Scientist: The target is a cytotoxin from unclassified Chloroflexota, possibly a single domain of it: MPVQFTERFVKQYERLPKAIQRKVDKALYLLERDFRHPGLRSHPIGGAEAVFEAYVDAKYRMTFERRGDALMMRNVDNHDESLQNP

The starting nanobody is: QVQLQESGGGLVQAGSSLRLACAATGSISNIFYMGWYRQAPGKQRGMVAIISRSGNPIYADSVKGRFTISRDNAKNTVYLQMNSLKPEDTATYYCHAEVLYRGDEVIKPEHYWGQGTQVTVSS

The two are predicted to dock like this:
Amino acid sequence: MPVQFTERFVKQYERLPKAIQRKVDKALYLLERDFRHPGLRSHPIGGAEAVFEAYVDAKYRMTFERRGDALMMRNVDNHDESLQNP
Amino acid sequence: QVQLQESGGGLVQAGSSLRLACAATGSISNIFYMGWYRQAPGKQRGMVAIISRSGNPIYADSVKGRFTISRDNAKNTVYLQMNSLKPEDTATYYCHAEVLYRGDEVIKPEHYWGQGTQVTVSS
Repeated sequence: MPVQFTERFVKQYERLPKAIQRKVDKALYLLERDFRHPGLRSHPIGGAEAVFEAYVDAKYRMTFERRGDALMMRNVDNHDESLQNP
Repeated sequence: QVQLQESGGGLVQAGSSLRLACAATGSISNIFYMGWYRQAPGKQRGMVAIISRSGNPIYADSVKGRFTISRDNAKNTVYLQMNSLKPEDTATYYCHAEVLYRGDEVIKPEHYWGQGTQVTVSS
């Protein structure tokens, strides 16, 4: 499925450490081929909305939504258990 | 608005090396990924190697350890060093760029392709 981006996601990506950018790049490649790939650990986080969270590493997550035949990347951030991620 | 020009293809014997080059011109500051895809007769076009803005390469399993992608930022050129070539590597090799134009709330990547360069590996 083609991947699309929000301006927010691109800005967040640009601020990431290079080592995390490399993991995001691999995750984006996997999402485009198979967003259900086990290494992504993709799971829904919205009710009726098709909003998903995917794993980057122990501290970083991505969120995306399915829009027709595309995946729209919404957010990538340093995930803390106490932080709220939209 | 991005133009891609491949070079370096040819006919070689198995076990030989080739180096492909792809020079990008135009709106090059917005290029997010560059890379190489290949298509053999009767097969679909498949990824060979891509290199991201962060400089991290991703390779197809069939070429890992034999092919190396690199980029020269001063020339805005990516290279594919192909070592230990096999007849199965015979294909048309296409340079590809994925471009993100900024300014909109939703960014749909634009895809640009070169015209292709033939690599033929004889046994």

Colleague: Every structure and outcome here is a computed prediction, not a laboratory measurement.

Scientist: What does the first round, Y101F/G103D/E105D in CDR3, do?

Colleague: Predicted affinity falls. The binder's Glu105 makes a backbone-to-backbone hydrogen bond with target Glu7, which Asp105 lacks, while positions 101 and 103 have little or no contact before or after. Binder Val106 gains packing on target Gln4, but Arg102 loses the target's Val10 and Glu14, and Pro109 loses its Phe5. The loop may be settling differently.

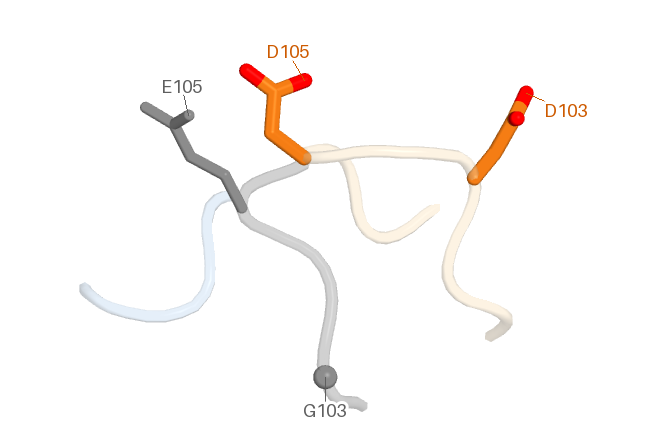
Close-up of G103D/E105D, with old side chains gray and new ones orange; target residues, blue when shown, are too distant to appear. The close-ups each come from a single predicted structure, whose polar contacts are dashed; the text follows the consensus of the predictions, so the two can differ.

Scientist: And R102P/E105S, in the same loop?

Colleague: That pair is computed to be unfavorable. Binder Arg102 forms salt bridges with target Glu7 and Glu14 and rests against Val10 between them. Proline has neither the charge nor the reach, and makes no lasting contact. Binder Ser105 also lacks the backbone bond to target Glu7, so either edit could be responsible.

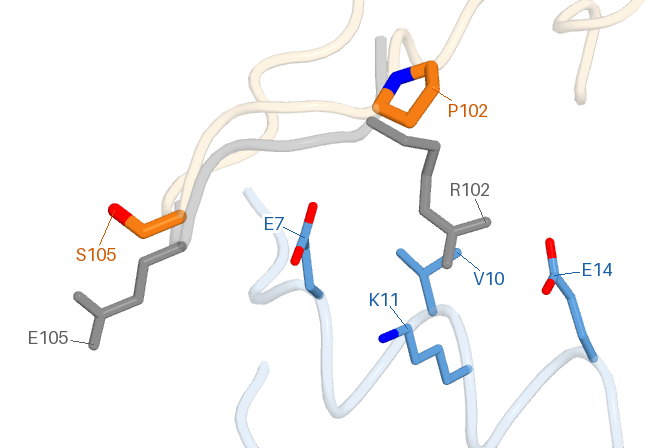
R102P/E105S beside target Glu7, Val10, Lys11 and Glu14.

Scientist: How does D104G/P109I fare?

Colleague: It is expected to reduce affinity sharply. In the baseline, binder Pro109 lies against target Gln4 and Phe5, while Asp104 only grazes target Glu7. The variant cannot be placed reliably, so its contacts are unknown. Adding glycine and removing proline might together loosen CDR3.

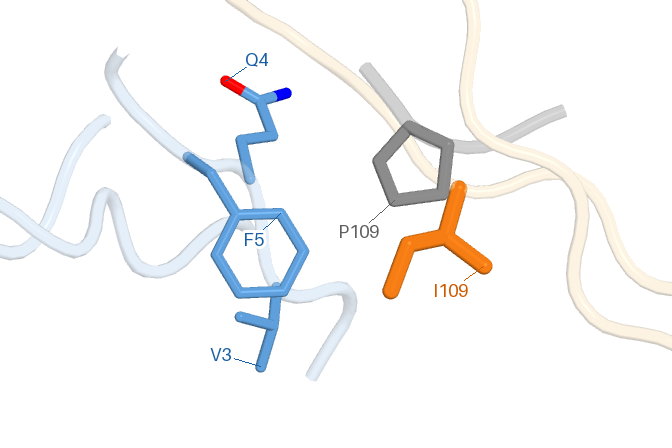
P109I with target Val3, Gln4 and Phe5.

Scientist: What about E98M/E105F, which makes two acidic CDR3 positions hydrophobic?

Colleague: This round is predicted to be harmful. Binder Glu98 only brushes target Phe5, Glu105 has its backbone bond to target Glu7, and neither replacement holds a contact. Binder Arg102 again loses target Val10 and Glu14. In CDR2, Ile50 gains packing on target Tyr29 and Ser54 a backbone hydrogen bond to target Lys18, apparently without compensating.

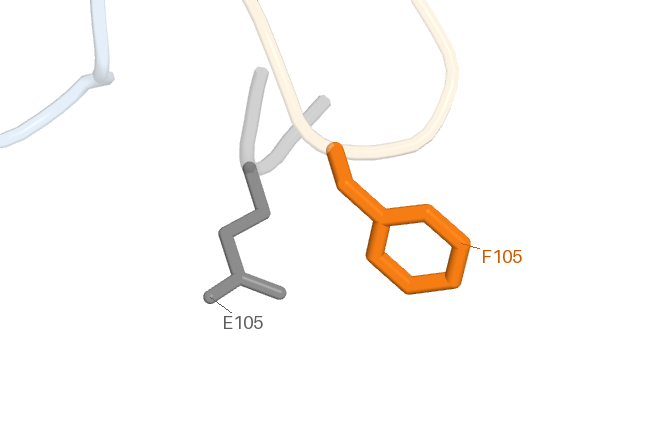
E105F, with no target residue near enough to draw.

Scientist: What happens with K108P/P109A?

Colleague: Predicted affinity falls steeply. Both original binder residues sit against target Gln4, and Pro109 also meets target Phe5. No dependable arrangement emerges for the variant. Shifting the proline may distort the backbone beside binder Ile107, which hydrogen-bonds to the target's strand at Phe5.

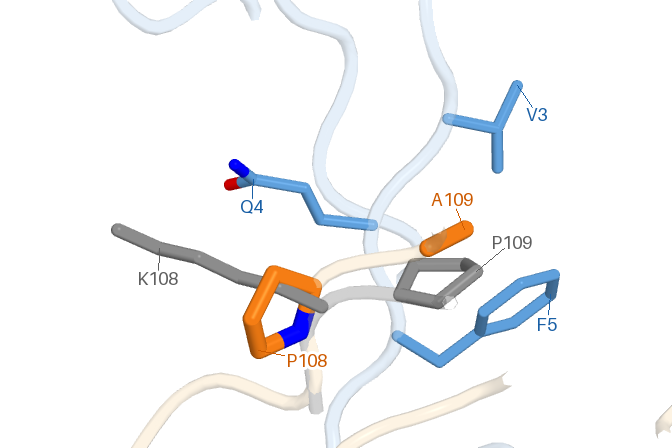
K108P/P109A alongside target Val3, Gln4 and Phe5.

Scientist: And Y33A/S52G/I107M, one edit in each CDR?

Colleague: It is computed to be strongly unfavorable. Binder Tyr33 and Ser52 both hydrogen-bond to Asp25 on a target helix, and the edits remove both hydroxyls. Binder Ile107 nestles against target Phe5, Glu7 and Val10, where flexible methionine might fit less snugly. Without a trustworthy model of the new complex, these remain possibilities.

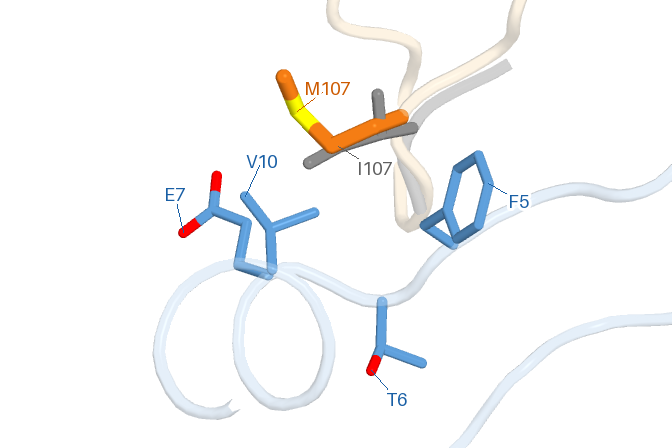
I107M among target Phe5, Thr6, Glu7 and Val10.

Scientist: What does N56L/K108T do?

Colleague: Predicted affinity rises, and this becomes the baseline. In CDR2, Asn56 meets only target Arg22, whereas Leu56 lies across the target's Arg22, Asp25 and Lys26, plausibly using the carbon portions of those charged side chains. Binder Thr108 keeps the packing on target Gln4 and adds a hydrogen bond to it. In CDR1, Phe32 gains target Asp25 and Leu28, while Tyr33 trades its earlier contacts with that aspartate for a bond to its backbone. Neither edit can be credited alone.

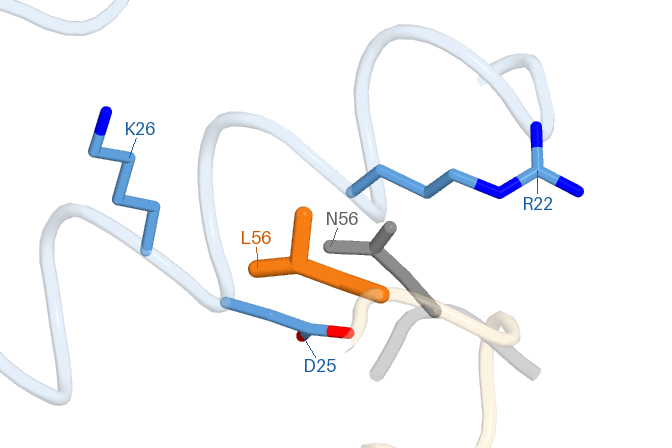
N56L beside target Arg22, Asp25 and Lys26.

Scientist: From that baseline, how about F32K/E105D/P109L?

Colleague: The combination is predicted to be very harmful. Binder Lys32 forms a salt bridge with target Asp25, but gives up phenylalanine's packing on the target's Tyr13, Asp25 and Leu28, probably a poor trade. Binder Leu109 keeps target Phe5 but loses Val3, which proline touches in this baseline. The backbone bonds made by binder positions 33 and 105 also disappear, as do Arg102's contacts with target Val10 and Glu14.

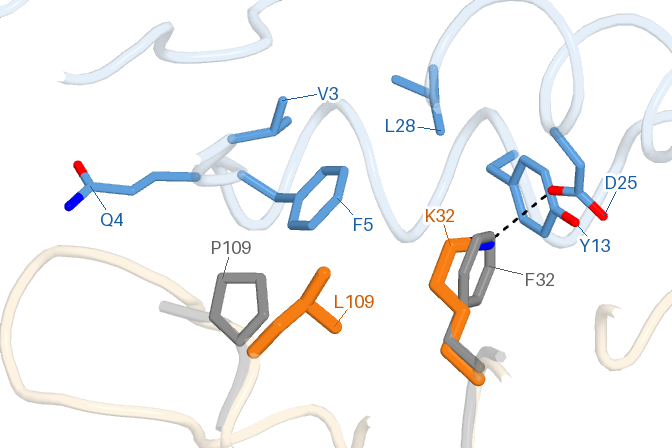
F32K/P109L with target residues including Val3, Phe5, Tyr13, Asp25 and Leu28.

Scientist: What comes of I50L/G103S/V106T?

Colleague: It is expected to reduce affinity. Binder Leu50 preserves isoleucine's contact with target Tyr29, and Ser103 loses only a glancing touch. Binder Val106 packs against target Gln4 and Met72, but the more polar threonine keeps only the methionine. Binder Arg102 loses target Val10 and Glu14, and binder Glu105 its backbone bond, suggesting a wider CDR3 shift.

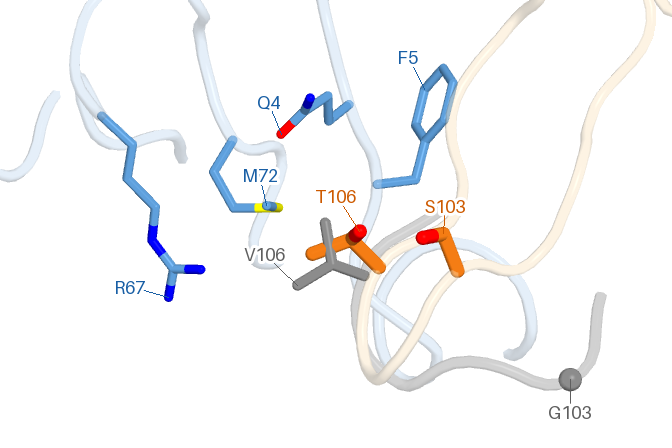
G103S/V106T with target Gln4, Phe5, Arg67 and Met72.

Scientist: And L56F/P109A?

Colleague: Predicted affinity falls a long way. The variant has no convincing placement. Phenylalanine may be too bulky where binder Leu56 meets target Arg22, Asp25 and Lys26, or alanine may poorly replace proline against target Val3 and Phe5. P109A also figures in an earlier large drop, so L56F need not be the cause.

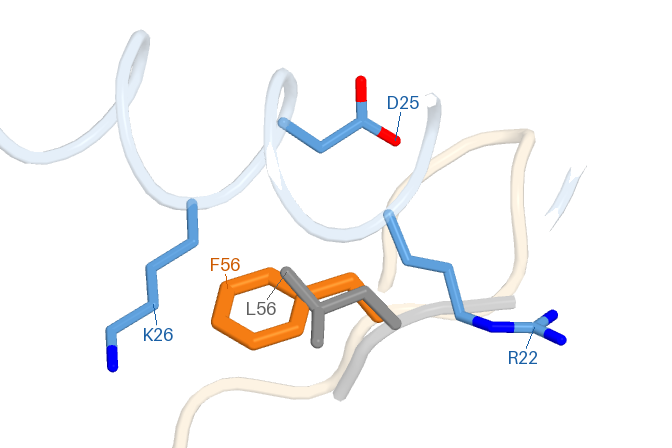
L56F next to target Arg22, Asp25 and Lys26.

Scientist: How does Y33N/S54P/D104S compare?

Colleague: It is predicted to be harmless but no real help, so the baseline stays. Binder Asn33 loses tyrosine's bond to the backbone of target Asp25. Binder Pro54 gives up serine's hydrogen bond to that aspartate, but keeps the target's Gln21 and Arg22 and adds its Lys18. Position 104 remains peripheral, and binder Glu105 loses its backbone bond. New packing may offset the lost bonds.

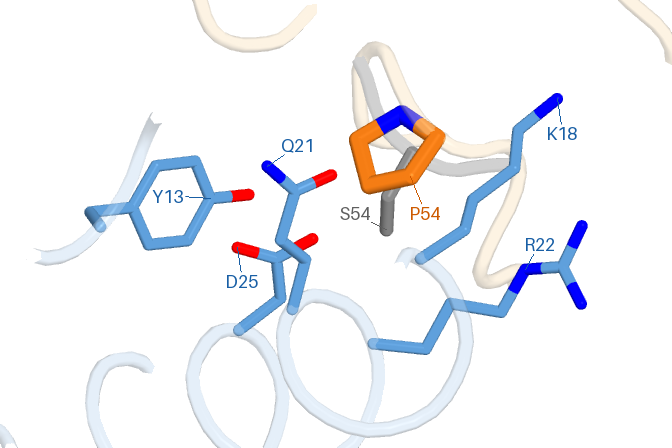
S54P with target Tyr13, Lys18, Gln21, Arg22 and Asp25.

Scientist: What about I58T/R102K/P109T?

Colleague: That round is computed to be highly unfavorable. Polar threonines replace binder Ile58, which rests on target Tyr29, and Pro109, which rests on target Val3 and Phe5. Lysine keeps binder Arg102's charge but lacks the broad guanidinium group that bridges target Glu7 and Glu14. The modelled complex is too uncertain to show which change matters.

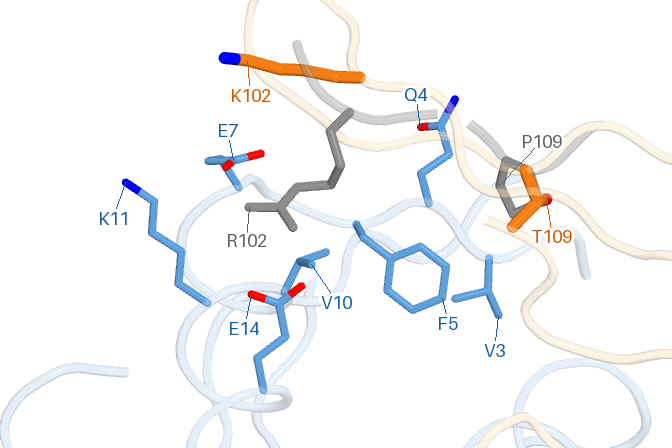
R102K/P109T laid onto the baseline's pose, with target residues including Val3, Phe5, Glu7, Val10 and Glu14.

Scientist: And R53I/V106I/P109K?

Colleague: It is expected to enhance affinity, and all three edits join the baseline. Binder Lys109 loses target Val3 but still lies against target Phe5 and adds a salt bridge to target Glu32. A long carbon chain with a positive tip seems suited to that spot, though no round isolates it. Binder Ile106 keeps target Met72 but not Gln4, and position 53 only skims the target before and after. Binder Tyr33 gains packing on target Asp25 and Tyr29, while the binder's Phe32, Leu100 and Arg102 lose target Tyr13, Phe5 and Val10, respectively.

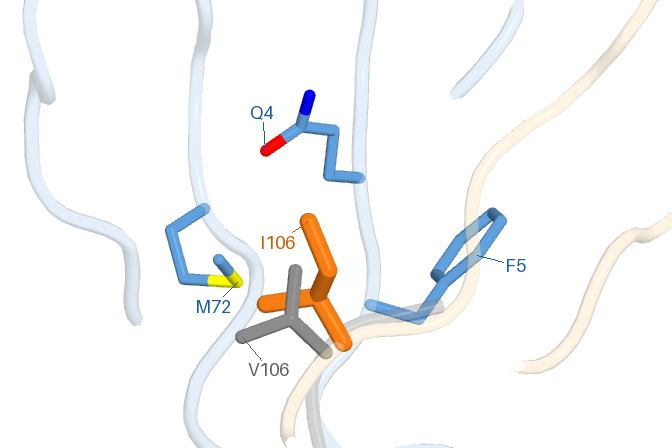
V106I beside target Gln4, Phe5 and Met72.

Scientist: What does F32V/I58T/I107H do to that baseline?

Colleague: Predicted affinity falls heavily. All three original binder residues supply hydrophobic packing: Phe32 on target Asp25 and Leu28, Ile58 on target Tyr29, and Ile107 on target Phe5 and Val10. Smaller or more polar replacements probably cover these surfaces poorly, but there is no reliable structure to confirm it.

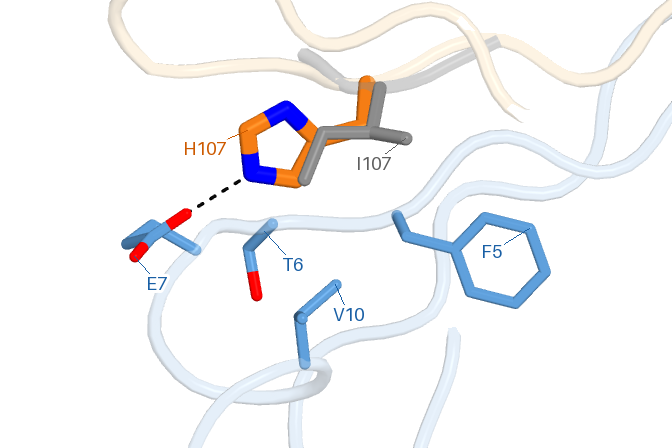
I107H with target Phe5, Thr6, Glu7 and Val10.

Scientist: How about F32L/G55E?

Colleague: The pair is predicted to be severely harmful. Binder Leu32 loses the ring's contacts with target Asp25 and Leu28, and neighboring Tyr33 stops packing on target Asp25 and Tyr29. Binder Glu55 gains a salt bridge to target Lys18, where glycine hardly made contact, and Leu100 regains target Phe5. The losses suggest that hydrophobicity alone is insufficient at binder position 32.

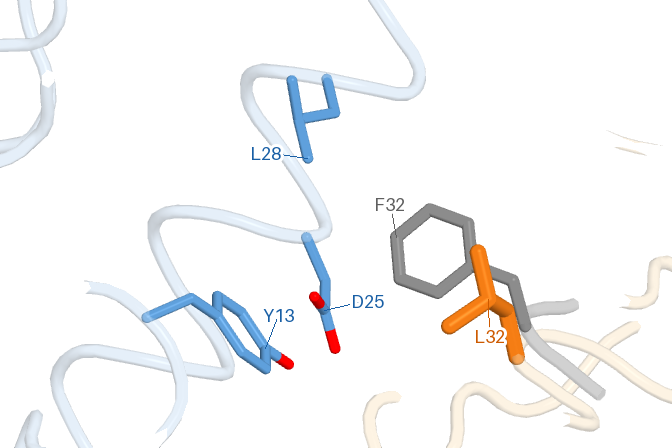
F32L near target Tyr13, Asp25 and Leu28.

Scientist: And I50V/I58V/E98L?

Colleague: It is expected to reduce affinity greatly. Binder Ile50 and Ile58 both press against target Tyr29, and valine trims a carbon from each. Replacing binder Glu98 removes a negative charge near target Glu32, which might have relieved repulsion. Thinner packing could outweigh that, but the variant's placement is unresolved, so contacts cannot settle it.

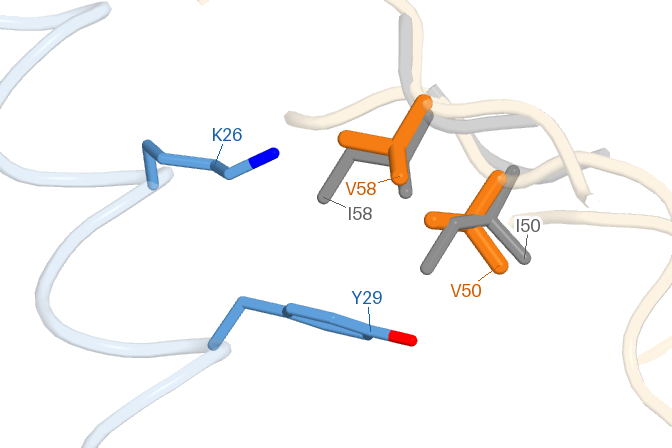
I50V/I58V laid onto the baseline's pose, with target Lys26 and Tyr29.

Scientist: Which design is best overall?

Colleague: The one carrying R53I/N56L/V106I/K108T/P109K, with a confidently modelled interface and predicted affinity far above the start: QVQLQESGGGLVQAGSSLRLACAATGSISNIFYMGWYRQAPGKQRGMVAIISISGLPIYADSVKGRFTISRDNAKNTVYLQMNSLKPEDTATYYCHAEVLYRGDEIITKEHYWGQGTQVTVSS

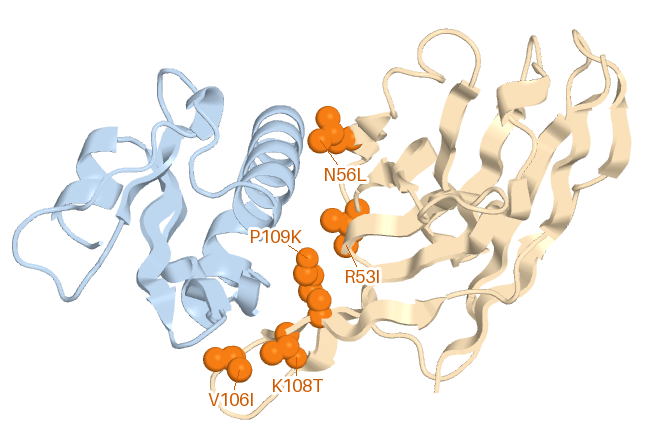
The whole final complex, with the target pale blue, the binder pale orange and side chains that differ from the start as orange spheres.

Scientist: So what does this target want from a binder?

Colleague: Along the target's helix from Gln21 to Tyr29, the predictions favor hydrophobic cover from binder Phe32, Leu56, Ile50 and Ile58. The binder's Tyr33, Ser52 and Ser54 add hydrogen bonds around target Asp25, although positions 33 and 54 tolerate some change.

At the target's strand and its surroundings, they favor binder Ile107 pairing backbones with target Phe5, an aliphatic residue at 106 against target Met72, and Thr108 against target Gln4. Long positive side chains complete the fit, with binder Arg102 reaching target Glu7 and Lys109 reaching target Glu32.

They disfavor losing the ring at binder position 32, shrinking 58, replacing Arg102, Glu105 or Ile107, and putting alanine, threonine, leucine or isoleucine at 109. A new salt bridge does not appear to repay lost aromatic packing. Since every round combines edits, each preference for a single position remains an inference.